This handout follows an antibody Fv, a heavy and a light variable domain, on the molybdopterin synthase sulfur carrier subunit from Gammaproteobacteria, a small protein that supplies sulfur for making the molybdenum cofactor. Every structure and outcome here comes from computation; no experiment has checked any of them.

Target sequence: MTVAAVQVNVLFFASIREAVGVDRIQVAIKGEHNDIAAVIDKLCQQNPCWAVVIKSRKVLAALNQEMAHFDSTVSDGDEIALFPPVTGG

Starting design, heavy then light: VH: EVQLLESGGGLVQPGGSLRLSCAASGFISSGADLSWVRQAPGKGLEWVSAIDGNSGTTYYADSVKGRFTISRDNSKNTLYLQMNSLRAEDTAVYYCAKILIGGFTLEFWGQGTLVTVSS VL: DIVMTQSPDSLAVSLGERATINCKSSQSLLEDEDEPDDLAWYQQKPGQPPKLLIYWAFYPSSGVPDRFSGSGSGTDFTLTISSLQAEDVAVYYCQQDAQLPPTFGQGTKVEIK

This is the structural model for those sequences.
Amino acid sequence: MTVAAVQVNVLFFASIREAVGVDRIQVAIKGEHNDIAAVIDKLCQQNPCWAVVIKSRKVLAALNQEMAHFDSTVSDGDEIALFPPVTGG
Amino acid sequence: EVQLLESGGGLVQPGGSLRLSCAASGFISSGADLSWVRQAPGKGLEWVSAIDGNSGTTYYADSVKGRFTISRDNSKNTLYLQMNSLRAEDTAVYYCAKILIGGFTLEFWGQGTLVTVSS
Amino acid sequence: DIVMTQSPDSLAVSLGERATINCKSSQSLLEDEDEPDDLAWYQQKPGQPPKLLIYWAFYPSSGVPDRFSGSGSGTDFTLTISSLQAEDVAVYYCQQDAQLPPTFGQGTKVEIK
Repeated sequence: MTVAAVQVNVLFFASIREAVGVDRIQVAIKGEHNDIAAVIDKLCQQNPCWAVVIKSRKVLAALNQEMAHFDSTVSDGDEIALFPPVTGG
Repeated sequence: EVQLLESGGGLVQPGGSLRLSCAASGFISSGADLSWVRQAPGKGLEWVSAIDGNSGTTYYADSVKGRFTISRDNSKNTLYLQMNSLRAEDTAVYYCAKILIGGFTLEFWGQGTLVTVSS
Repeated sequence: DIVMTQSPDSLAVSLGERATINCKSSQSLLEDEDEPDDLAWYQQKPGQPPKLLIYWAFYPSSGVPDRFSGSGSGTDFTLTISSLQAEDVAVYYCQQDAQLPPTFGQGTKVEIK
């Protein structure tokens, strides 16, 4: 039995957008547990250059316009925003 | 739910070797960065080693460099720590941990496995 | 290596009262311009592994109750428990990850008075 695919929209903001070079991308994932971390891993798998860029930065996520953690579960049609945190100093 | 389960701890004599395993389940992907941290009985935390999930680059504390080797097997979703030339000061609970994106902050921790190095 | 020094080593607080733990780094953890400080806080309850509470000085980890907050910058950081609960009895550690090796404070034990 194949696990149903989940399609999500990933939006990139500010320095993250500038580094990856696009505003958004649609990602499909399949797995027992679909969360924001799995979406990011899929993005990095499909775009190895983005893996370097994303992992060299502090990145926060929002799920459907609400702050989220990387272990937040995603559903089909969800929107994930990736953006840098505020500076502390 | 993310779960990390260490195994392979035990009693070993100084100069001996031991291999720790950490089975990862739940949301830990092959691209995740992973780390070993230890805690001597009744003491604080000491970072030991880390491995980058994408590049495979390995990092070691000076206290273990040349003696310990971190590795992972993505087909088994398992992290390893090969510990050679063990010393009494290596006695600790060894934790496996998942690193938060963007540094060496330890997002999720396993339950730990005890290594005792004693004559 | 960056040395992390916590104070106090031990703290007894009545239920419902504020607990404050300080952490000082031997070097500034301040990022140049665009990123928060590389400082984390962990909680370790008796017989359990550590659990991440706060990262980047003031961002709470998943599932962390609102009573936990982090503050500070540069070399001086604070973990605050606004209203201590019985389940908050633990040892608390700060950690820098501005430089390798990441280093931890010596820990602060929090107890019920």

Residues are numbered sequentially along each chain, not by an antibody scheme.

In the starting model, the heavy chain sits over a helical patch of the target. Heavy D33 and D52 form salt bridges with target K55, and heavy N54 hydrogen-bonds to that same lysine. Heavy S29 hydrogen-bonds to target D41, while heavy F27 rests against target H33. In CDR-H3, heavy L100 lies on target F70 and heavy I101 on target I40 and K55.

The light chain covers a neighboring surface. Light E35 and D38 form salt bridges with target K58, and the backbone of light P36 hydrogen-bonds to it. Light W56 and Y59 cover a greasy stretch that includes target L60 and P85, and light S62 hydrogen-bonds to target D71.

Each design below is compared with the parent, meaning the best design so far. Pause at each question and guess before reading on.

### Light D38Y and Y55E

Light D38, in CDR-L1, becomes tyrosine, and light Y55, a framework residue beside CDR-L2, becomes glutamate. How does the pair fare?

Prediction: this design is predicted to be harmful, so the parent stays. In the parent, D38 holds a salt bridge with target K58, while Y55 only grazes target L60. The new side chains have no reliable modelled position. A likely factor is charge: tyrosine cannot replace aspartate's salt bridge to a lysine. The two replacements are not separated.

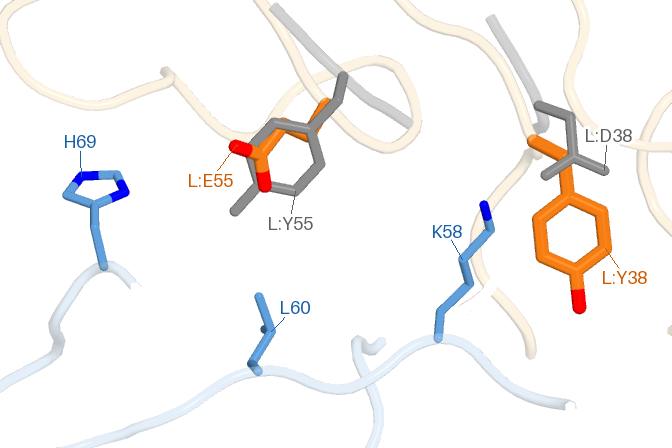
Light D38Y and Y55E near target K58, L60 and H69, with the old side chains gray, the new ones orange and the target's residues blue. Dashes in these pictures mark polar contacts in a single prediction; the description keeps to bonds found in a majority of the models.

### Heavy N54S and G102S, light P36T

Three replacements arrive together: N54S in CDR-H2, G102S in CDR-H3 and P36T in CDR-L1. Does the parent gain or lose?

Prediction: the trio is predicted to be helpful, and all three are carried forward. Heavy S54 keeps the hydrogen bond to target K55. Heavy S102 now rests against K55, and its side chain hydrogen-bonds to the backbone of target R57, where glycine made only slight contact. Light T36 keeps the contacts of P36 with target K58 and P85. Elsewhere, light F58 leaves target G88 and light Y59 loses its bond to the backbone of target V86. The gain may come from serine's hydroxyl at 102, though no variant isolates it.

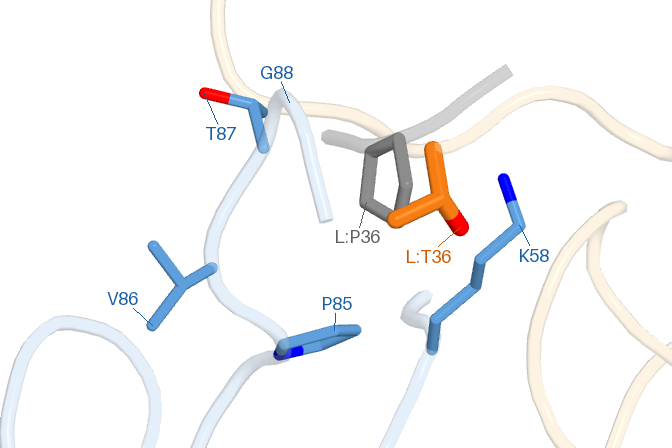
Light P36T beside target K58, P85, V86, T87 and G88.

### Heavy G31P and light F58L

Heavy G31 in CDR-H1 becomes proline, and light F58 in CDR-L2 becomes leucine. What happens?

Prediction: a large loss; the design is predicted to be very harmful, and neither replacement is kept. In the parent, G31 makes only slight contact with target D41 and Q45, and F58 has no steady contact. Neither new residue has a dependable modelled position. Proline is more rigid than glycine, which may disturb the loop, but the contacts cannot confirm this.

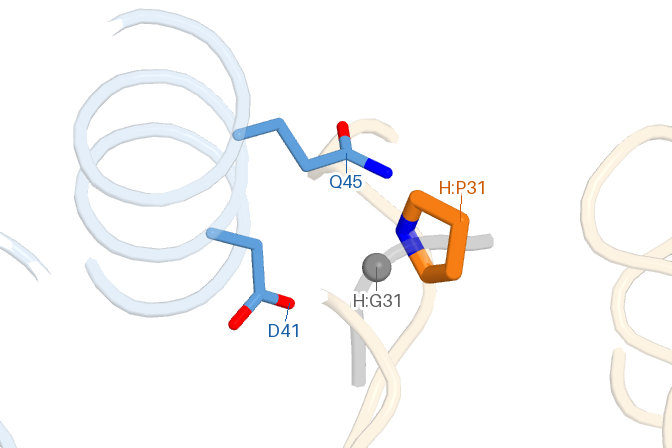
Heavy G31P, laid onto the earlier design's pose, near target D41 and Q45.

### Heavy I101L and S102T

Two neighbors in CDR-H3 change to close relatives: isoleucine to leucine, serine to threonine. Are such mild swaps tolerated?

Prediction: not here. The design is predicted to be harmful, and the parent is unchanged. Heavy L101 still lies on target I40 and F70 but leaves A37. The side chain of T102 hydrogen-bonds to the backbone of target K55 instead of R57, and its packing against K55 goes. Heavy F27 also leaves target H33. Both swaps preserve the general chemistry, so a slightly poorer fit is the likelier reason.

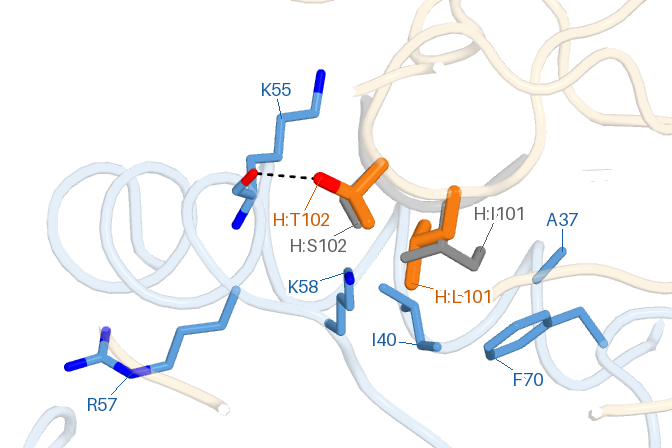
Heavy I101L and S102T among target A37, I40, K55, R57, K58 and F70.

### Heavy E107M and light T36P

Heavy E107, late in CDR-H3, becomes methionine, and light T36 returns to the starting proline. Better or worse?

Prediction: this pair is predicted to be helpful, and both replacements enter the parent. Heavy E107 only brushes target F70, whereas M107 rests against F70 and D71. A greasy side chain plausibly suits F70 better than a charged one. Light P36 keeps the same contacts as T36. Heavy K98 also gains a salt bridge with target D41, and light E35 gains further contact with target K58. In exchange, heavy S29 loses its hydrogen bond to D41 and light W56 leaves P85.

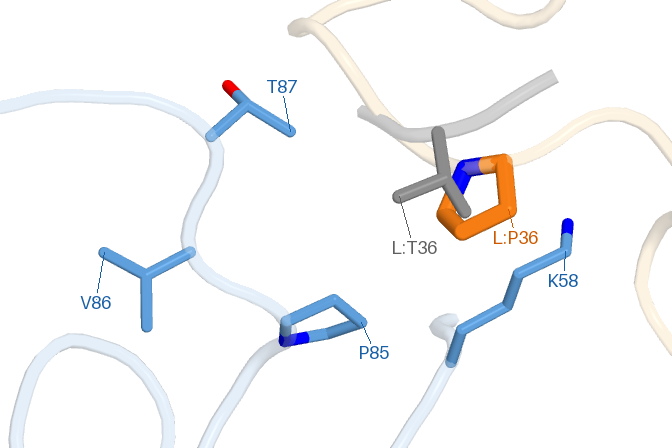
Light T36P beside target K58, P85, V86 and T87.

### Heavy G31A and S54E

Heavy G31 gains a methyl group, and heavy S54 becomes glutamate, close to target K55. Does the added negative charge pay?

Prediction: the design is predicted to be harmful, so the parent keeps G31 and S54. Alanine at 31 settles against target D41 and Q45. However, E54 loses the hydrogen bond that S54 makes to K55, leaving only slight contact with C44, Q45 and K55. Opposite charge is evidently not enough when no salt bridge forms in the model. The share of each replacement is unknown.

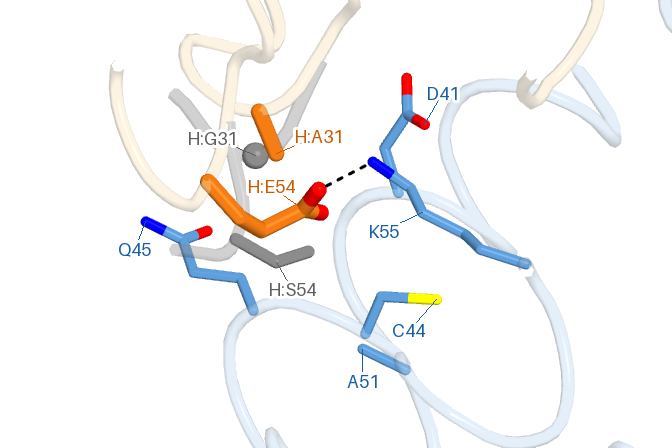
Heavy S54E and G31A near target D41, C44, Q45, A51 and K55.

### Heavy S54F and I101F, light E35D

Two phenylalanines enter the heavy chain, at 54 and 101, while light E35 shortens to aspartate. What is the result?

Prediction: together these are predicted to be very harmful, and none is carried forward. Heavy F54 swaps the hydrogen bond to target K55 for packing against P48. Heavy F101 leaves A37 but reaches I40, I54, V59 and F70. Light D35 loses both the salt bridge and the hydrogen bond to target K58. Aspartate keeps the charge but is shorter than glutamate, which may explain that lost contact.

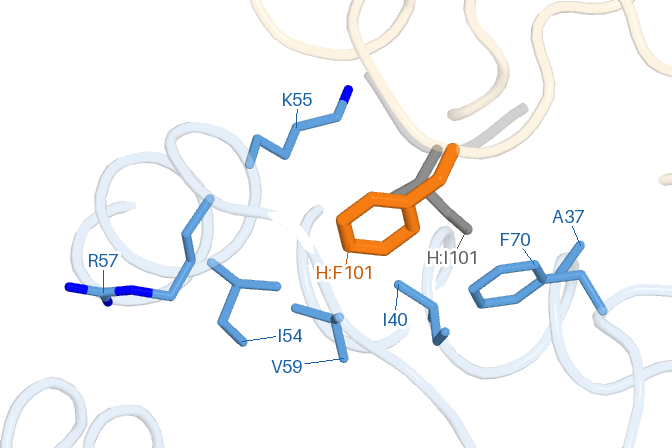
Heavy I101F among target A37, I40, I54, K55, R57, V59 and F70.

### Heavy F27M, G31L and S102G

In CDR-H1, F27 becomes methionine and G31 leucine; in CDR-H3, S102 returns to glycine. Do larger contacts in one loop offset smaller ones in another?

Prediction: no; the design is predicted to be harmful, and the parent stands. Heavy M27 moves from target A38 to N34 and D35, and L31 covers D41, K42 and Q45. Meanwhile G102, having no side chain, loses the hydrogen bond to the backbone of K55. The salt bridge between heavy K98 and target D41 also disappears. Those lost polar contacts may outweigh the added packing.

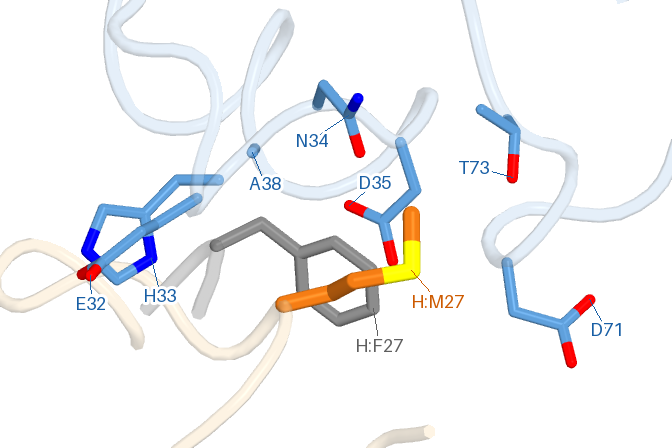
Heavy F27M near target E32, H33, N34, D35, A38, D71 and T73.

### Light P36Q and D38Q

Two glutamines replace proline and aspartate in CDR-L1, facing target K58. Can a neutral polar pair stand in?

Prediction: this is predicted to be very harmful, so both original residues remain. In the parent, the backbone of P36 hydrogen-bonds to K58, its side chain lies on K58 and P85, and D38 forms a salt bridge with K58. The glutamines have no trustworthy modelled placement. Glutamine carries no charge, so the salt bridge at 38 cannot survive, a plausible contributor to the loss.

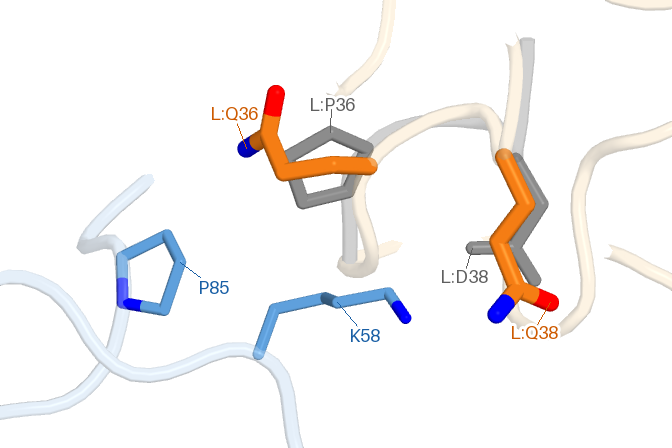
Light P36Q and D38Q facing target K58 and P85.

### Heavy S29N and S30D

Two adjacent serines in CDR-H1 become asparagine and aspartate. What do these polar replacements do?

Prediction: the effect is large, and the design is predicted to be very helpful. Both replacements join the parent. Heavy S29 has only slight target contact; N29 hydrogen-bonds through its side chain to the backbone of target A38 and rests against K42. Heavy D30 keeps the side-chain hydrogen bond to target Q45, adds one from its own backbone, and forms a salt bridge with K42. The new negative charge beside a lysine probably helps, but the two contributions are not separated.

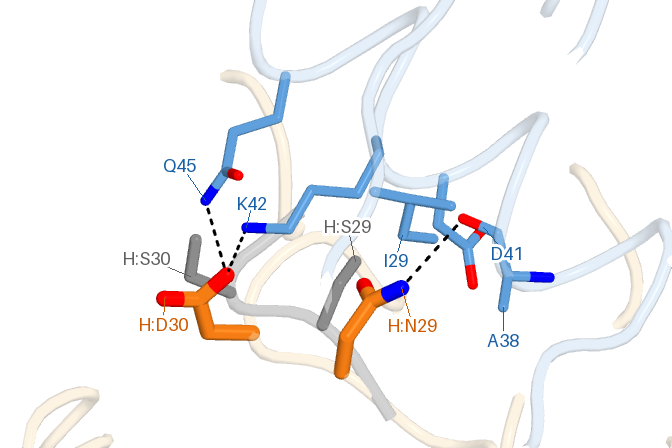
Heavy S29N and S30D near target I29, A38, D41, K42 and Q45.

### Heavy I101F and T105V, light P102L

I101F and T105V alter CDR-H3, and P102L alters CDR-L3. Does this matter?

Prediction: hardly; the design is predicted to be harmless, with no clear gain, and the parent stays. Heavy F101 trades A37 for I54 and V59 while keeping I40 and F70. Positions 105 and light 102 have no steady target contact before or after. Heavy S102 shifts its side-chain hydrogen bond from the backbone of K55 to that of R57. One greasy side chain replacing another may explain the balance.

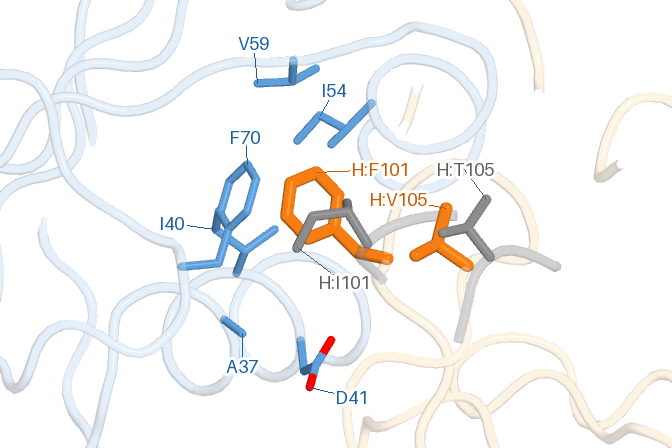
Heavy I101F and T105V, with target A37, I40, D41, I54, V59 and F70.

### Heavy I101F and F108H

Phenylalanine enters at heavy 101, and histidine replaces F108 near the end of CDR-H3. Which way does it go?

Prediction: neither; the pair is predicted to be harmless, and the parent is retained. F101 makes the same exchange, A37 for I54 and V59. F108 only skims target D71, and H108 has no steady contact. Heavy S102 loses its hydrogen bond to the backbone of K55, and light W56 leaves L60. The new packing may offset these losses.

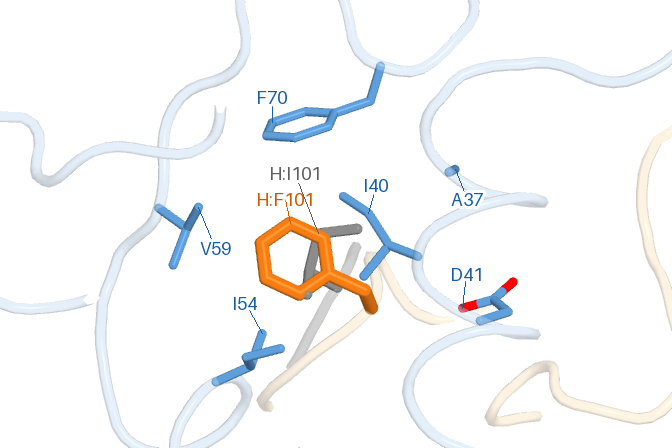
Heavy I101F among target A37, I40, D41, I54, V59 and F70.

### Heavy F104K and L106F

Within CDR-H3, F104 becomes lysine and L106 phenylalanine. Does a new positive charge change the picture?

Prediction: the design is predicted to be harmless, and the parent does not change. Neither position steadily meets the target in either version, which likely explains why even a change of charge has little effect.

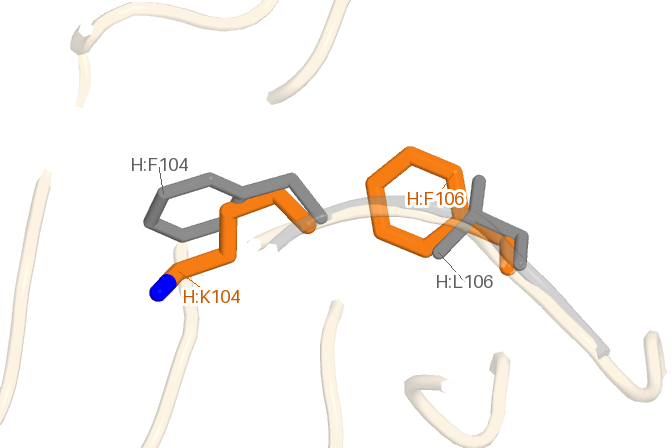
Heavy F104K and L106F, with no target residue close enough to be drawn.

### Heavy S102A and light D34Y

Heavy S102 loses its hydroxyl, and light D34 in CDR-L1 becomes tyrosine. Is either original side chain essential?

Prediction: apparently not in this combination, which is predicted to be harmless; the parent remains. Heavy A102 still rests against target K55 but loses the hydrogen bond to its backbone. Light D34 packs against target T87, while Y34 hydrogen-bonds to T87 through its own backbone. A small gain at one site could mask a small loss at the other.

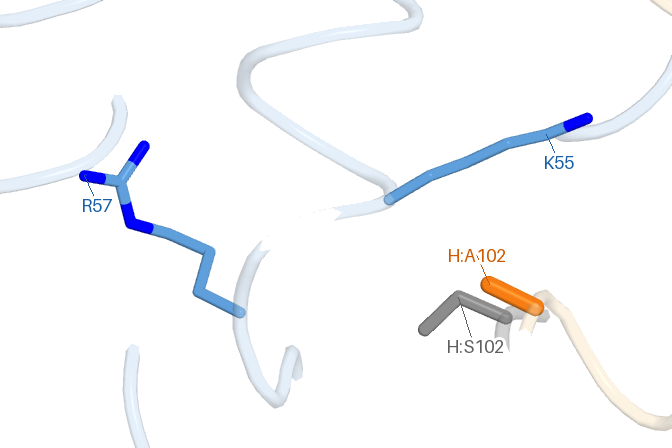
Heavy S102A near target K55 and R57.

### Heavy N29F and light E35W

Two polar residues, one in each chain's first CDR, become large aromatics. Can size replace polarity?

Prediction: the design is predicted to be very harmful, and the parent keeps N29 and E35. Heavy F29 has no steady contact, losing target A38 and K42. Light W35 rests on P85 but gives up the salt bridge and hydrogen bond to K58. Heavy F27 also leaves H33, N34 and D35, though light W56 gains F70. Neither aromatic can supply the lost negative charge or amide, a probable reason for the drop.

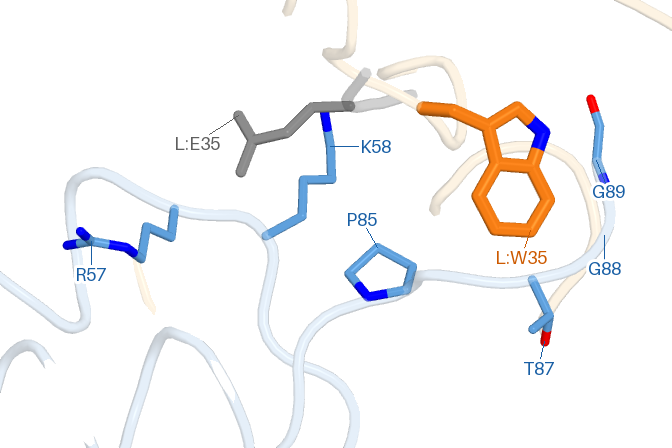
Light E35W near target R57, K58, P85, T87, G88 and G89.

### Heavy I101F, F104K and F108H

Three CDR-H3 replacements are combined. Do they add up to anything?

Prediction: the sum is predicted to be harmless, and the parent is kept. F101 again exchanges A37 for I54 and V59, K104 remains without steady contact, and H108 gives up a slight touch on D71. Heavy S102 loses its hydrogen bond to the backbone of K55. Packing by F101 may compensate.

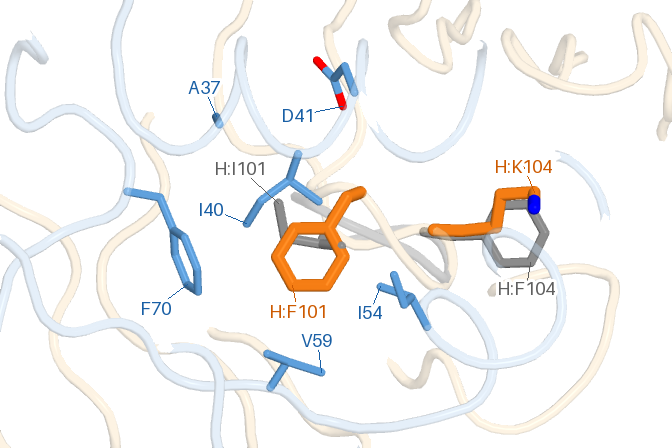
Heavy I101F and F104K, with target A37, I40, D41, I54, V59 and F70.

### The design that stands

The overall best is the parent formed by adding heavy S29N and S30D. It also carries heavy N54S, G102S and E107M; its light chain matches the start. It is predicted to be far better than the starting design.

Final design, heavy then light: VH: EVQLLESGGGLVQPGGSLRLSCAASGFINDGADLSWVRQAPGKGLEWVSAIDGSSGTTYYADSVKGRFTISRDNSKNTLYLQMNSLRAEDTAVYYCAKILISGFTLMFWGQGTLVTVSS VL: DIVMTQSPDSLAVSLGERATINCKSSQSLLEDEDEPDDLAWYQQKPGQPPKLLIYWAFYPSSGVPDRFSGSGSGTDFTLTISSLQAEDVAVYYCQQDAQLPPTFGQGTKVEIK

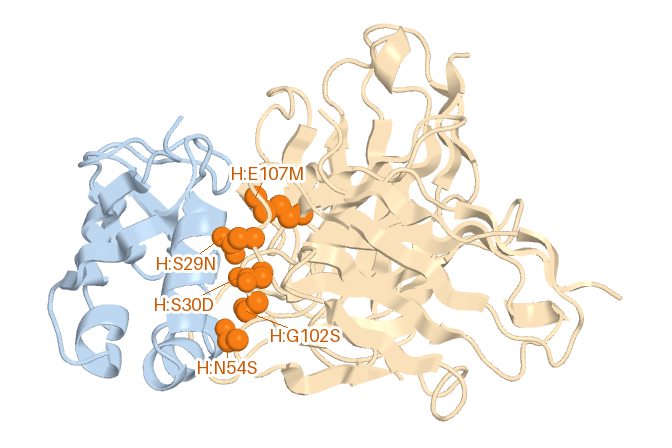
The whole final complex, target pale blue and binder pale orange, with the side chains that differ from the start as orange spheres.

### What this target wants from a binder

The predictions favor negative charge facing the target's lysines. Light E35 and D38 serve K58, and every design that replaces either is predicted to be harmful, although always alongside other replacements. Heavy D33 and D52 pair with K55 but are never varied, so their importance is inferred from contacts alone. Heavy D30 meets K42 and N29 meets the backbone of A38; they arrive together in a very helpful design.

Near K55, heavy 54 favors a small polar side chain: serine does well, while glutamate and phenylalanine appear only in harmful designs. Heavy 102 favors something small. Serine is the safe choice and alanine looks tolerable, whereas glycine and threonine occur in setbacks with other changes. Heavy G31 is best left alone, since proline, alanine and leucine all accompany losses.

Around I40 and F70, the predictions favor greasy side chains at heavy 101 and 107. Phenylalanine at 101 is harmless in several combinations, so isoleucine is not strictly required. Light 36 accepts proline or threonine with the same main contacts, while glutamine appears only in a very harmful pair. Heavy 104, 105, 106 and 108 have little or no target contact and seem tolerant of the replacements seen here.

Above all, avoid giving up charged contacts with K58 for bulk, and do not assume that an added charge or a larger side chain will find a partner.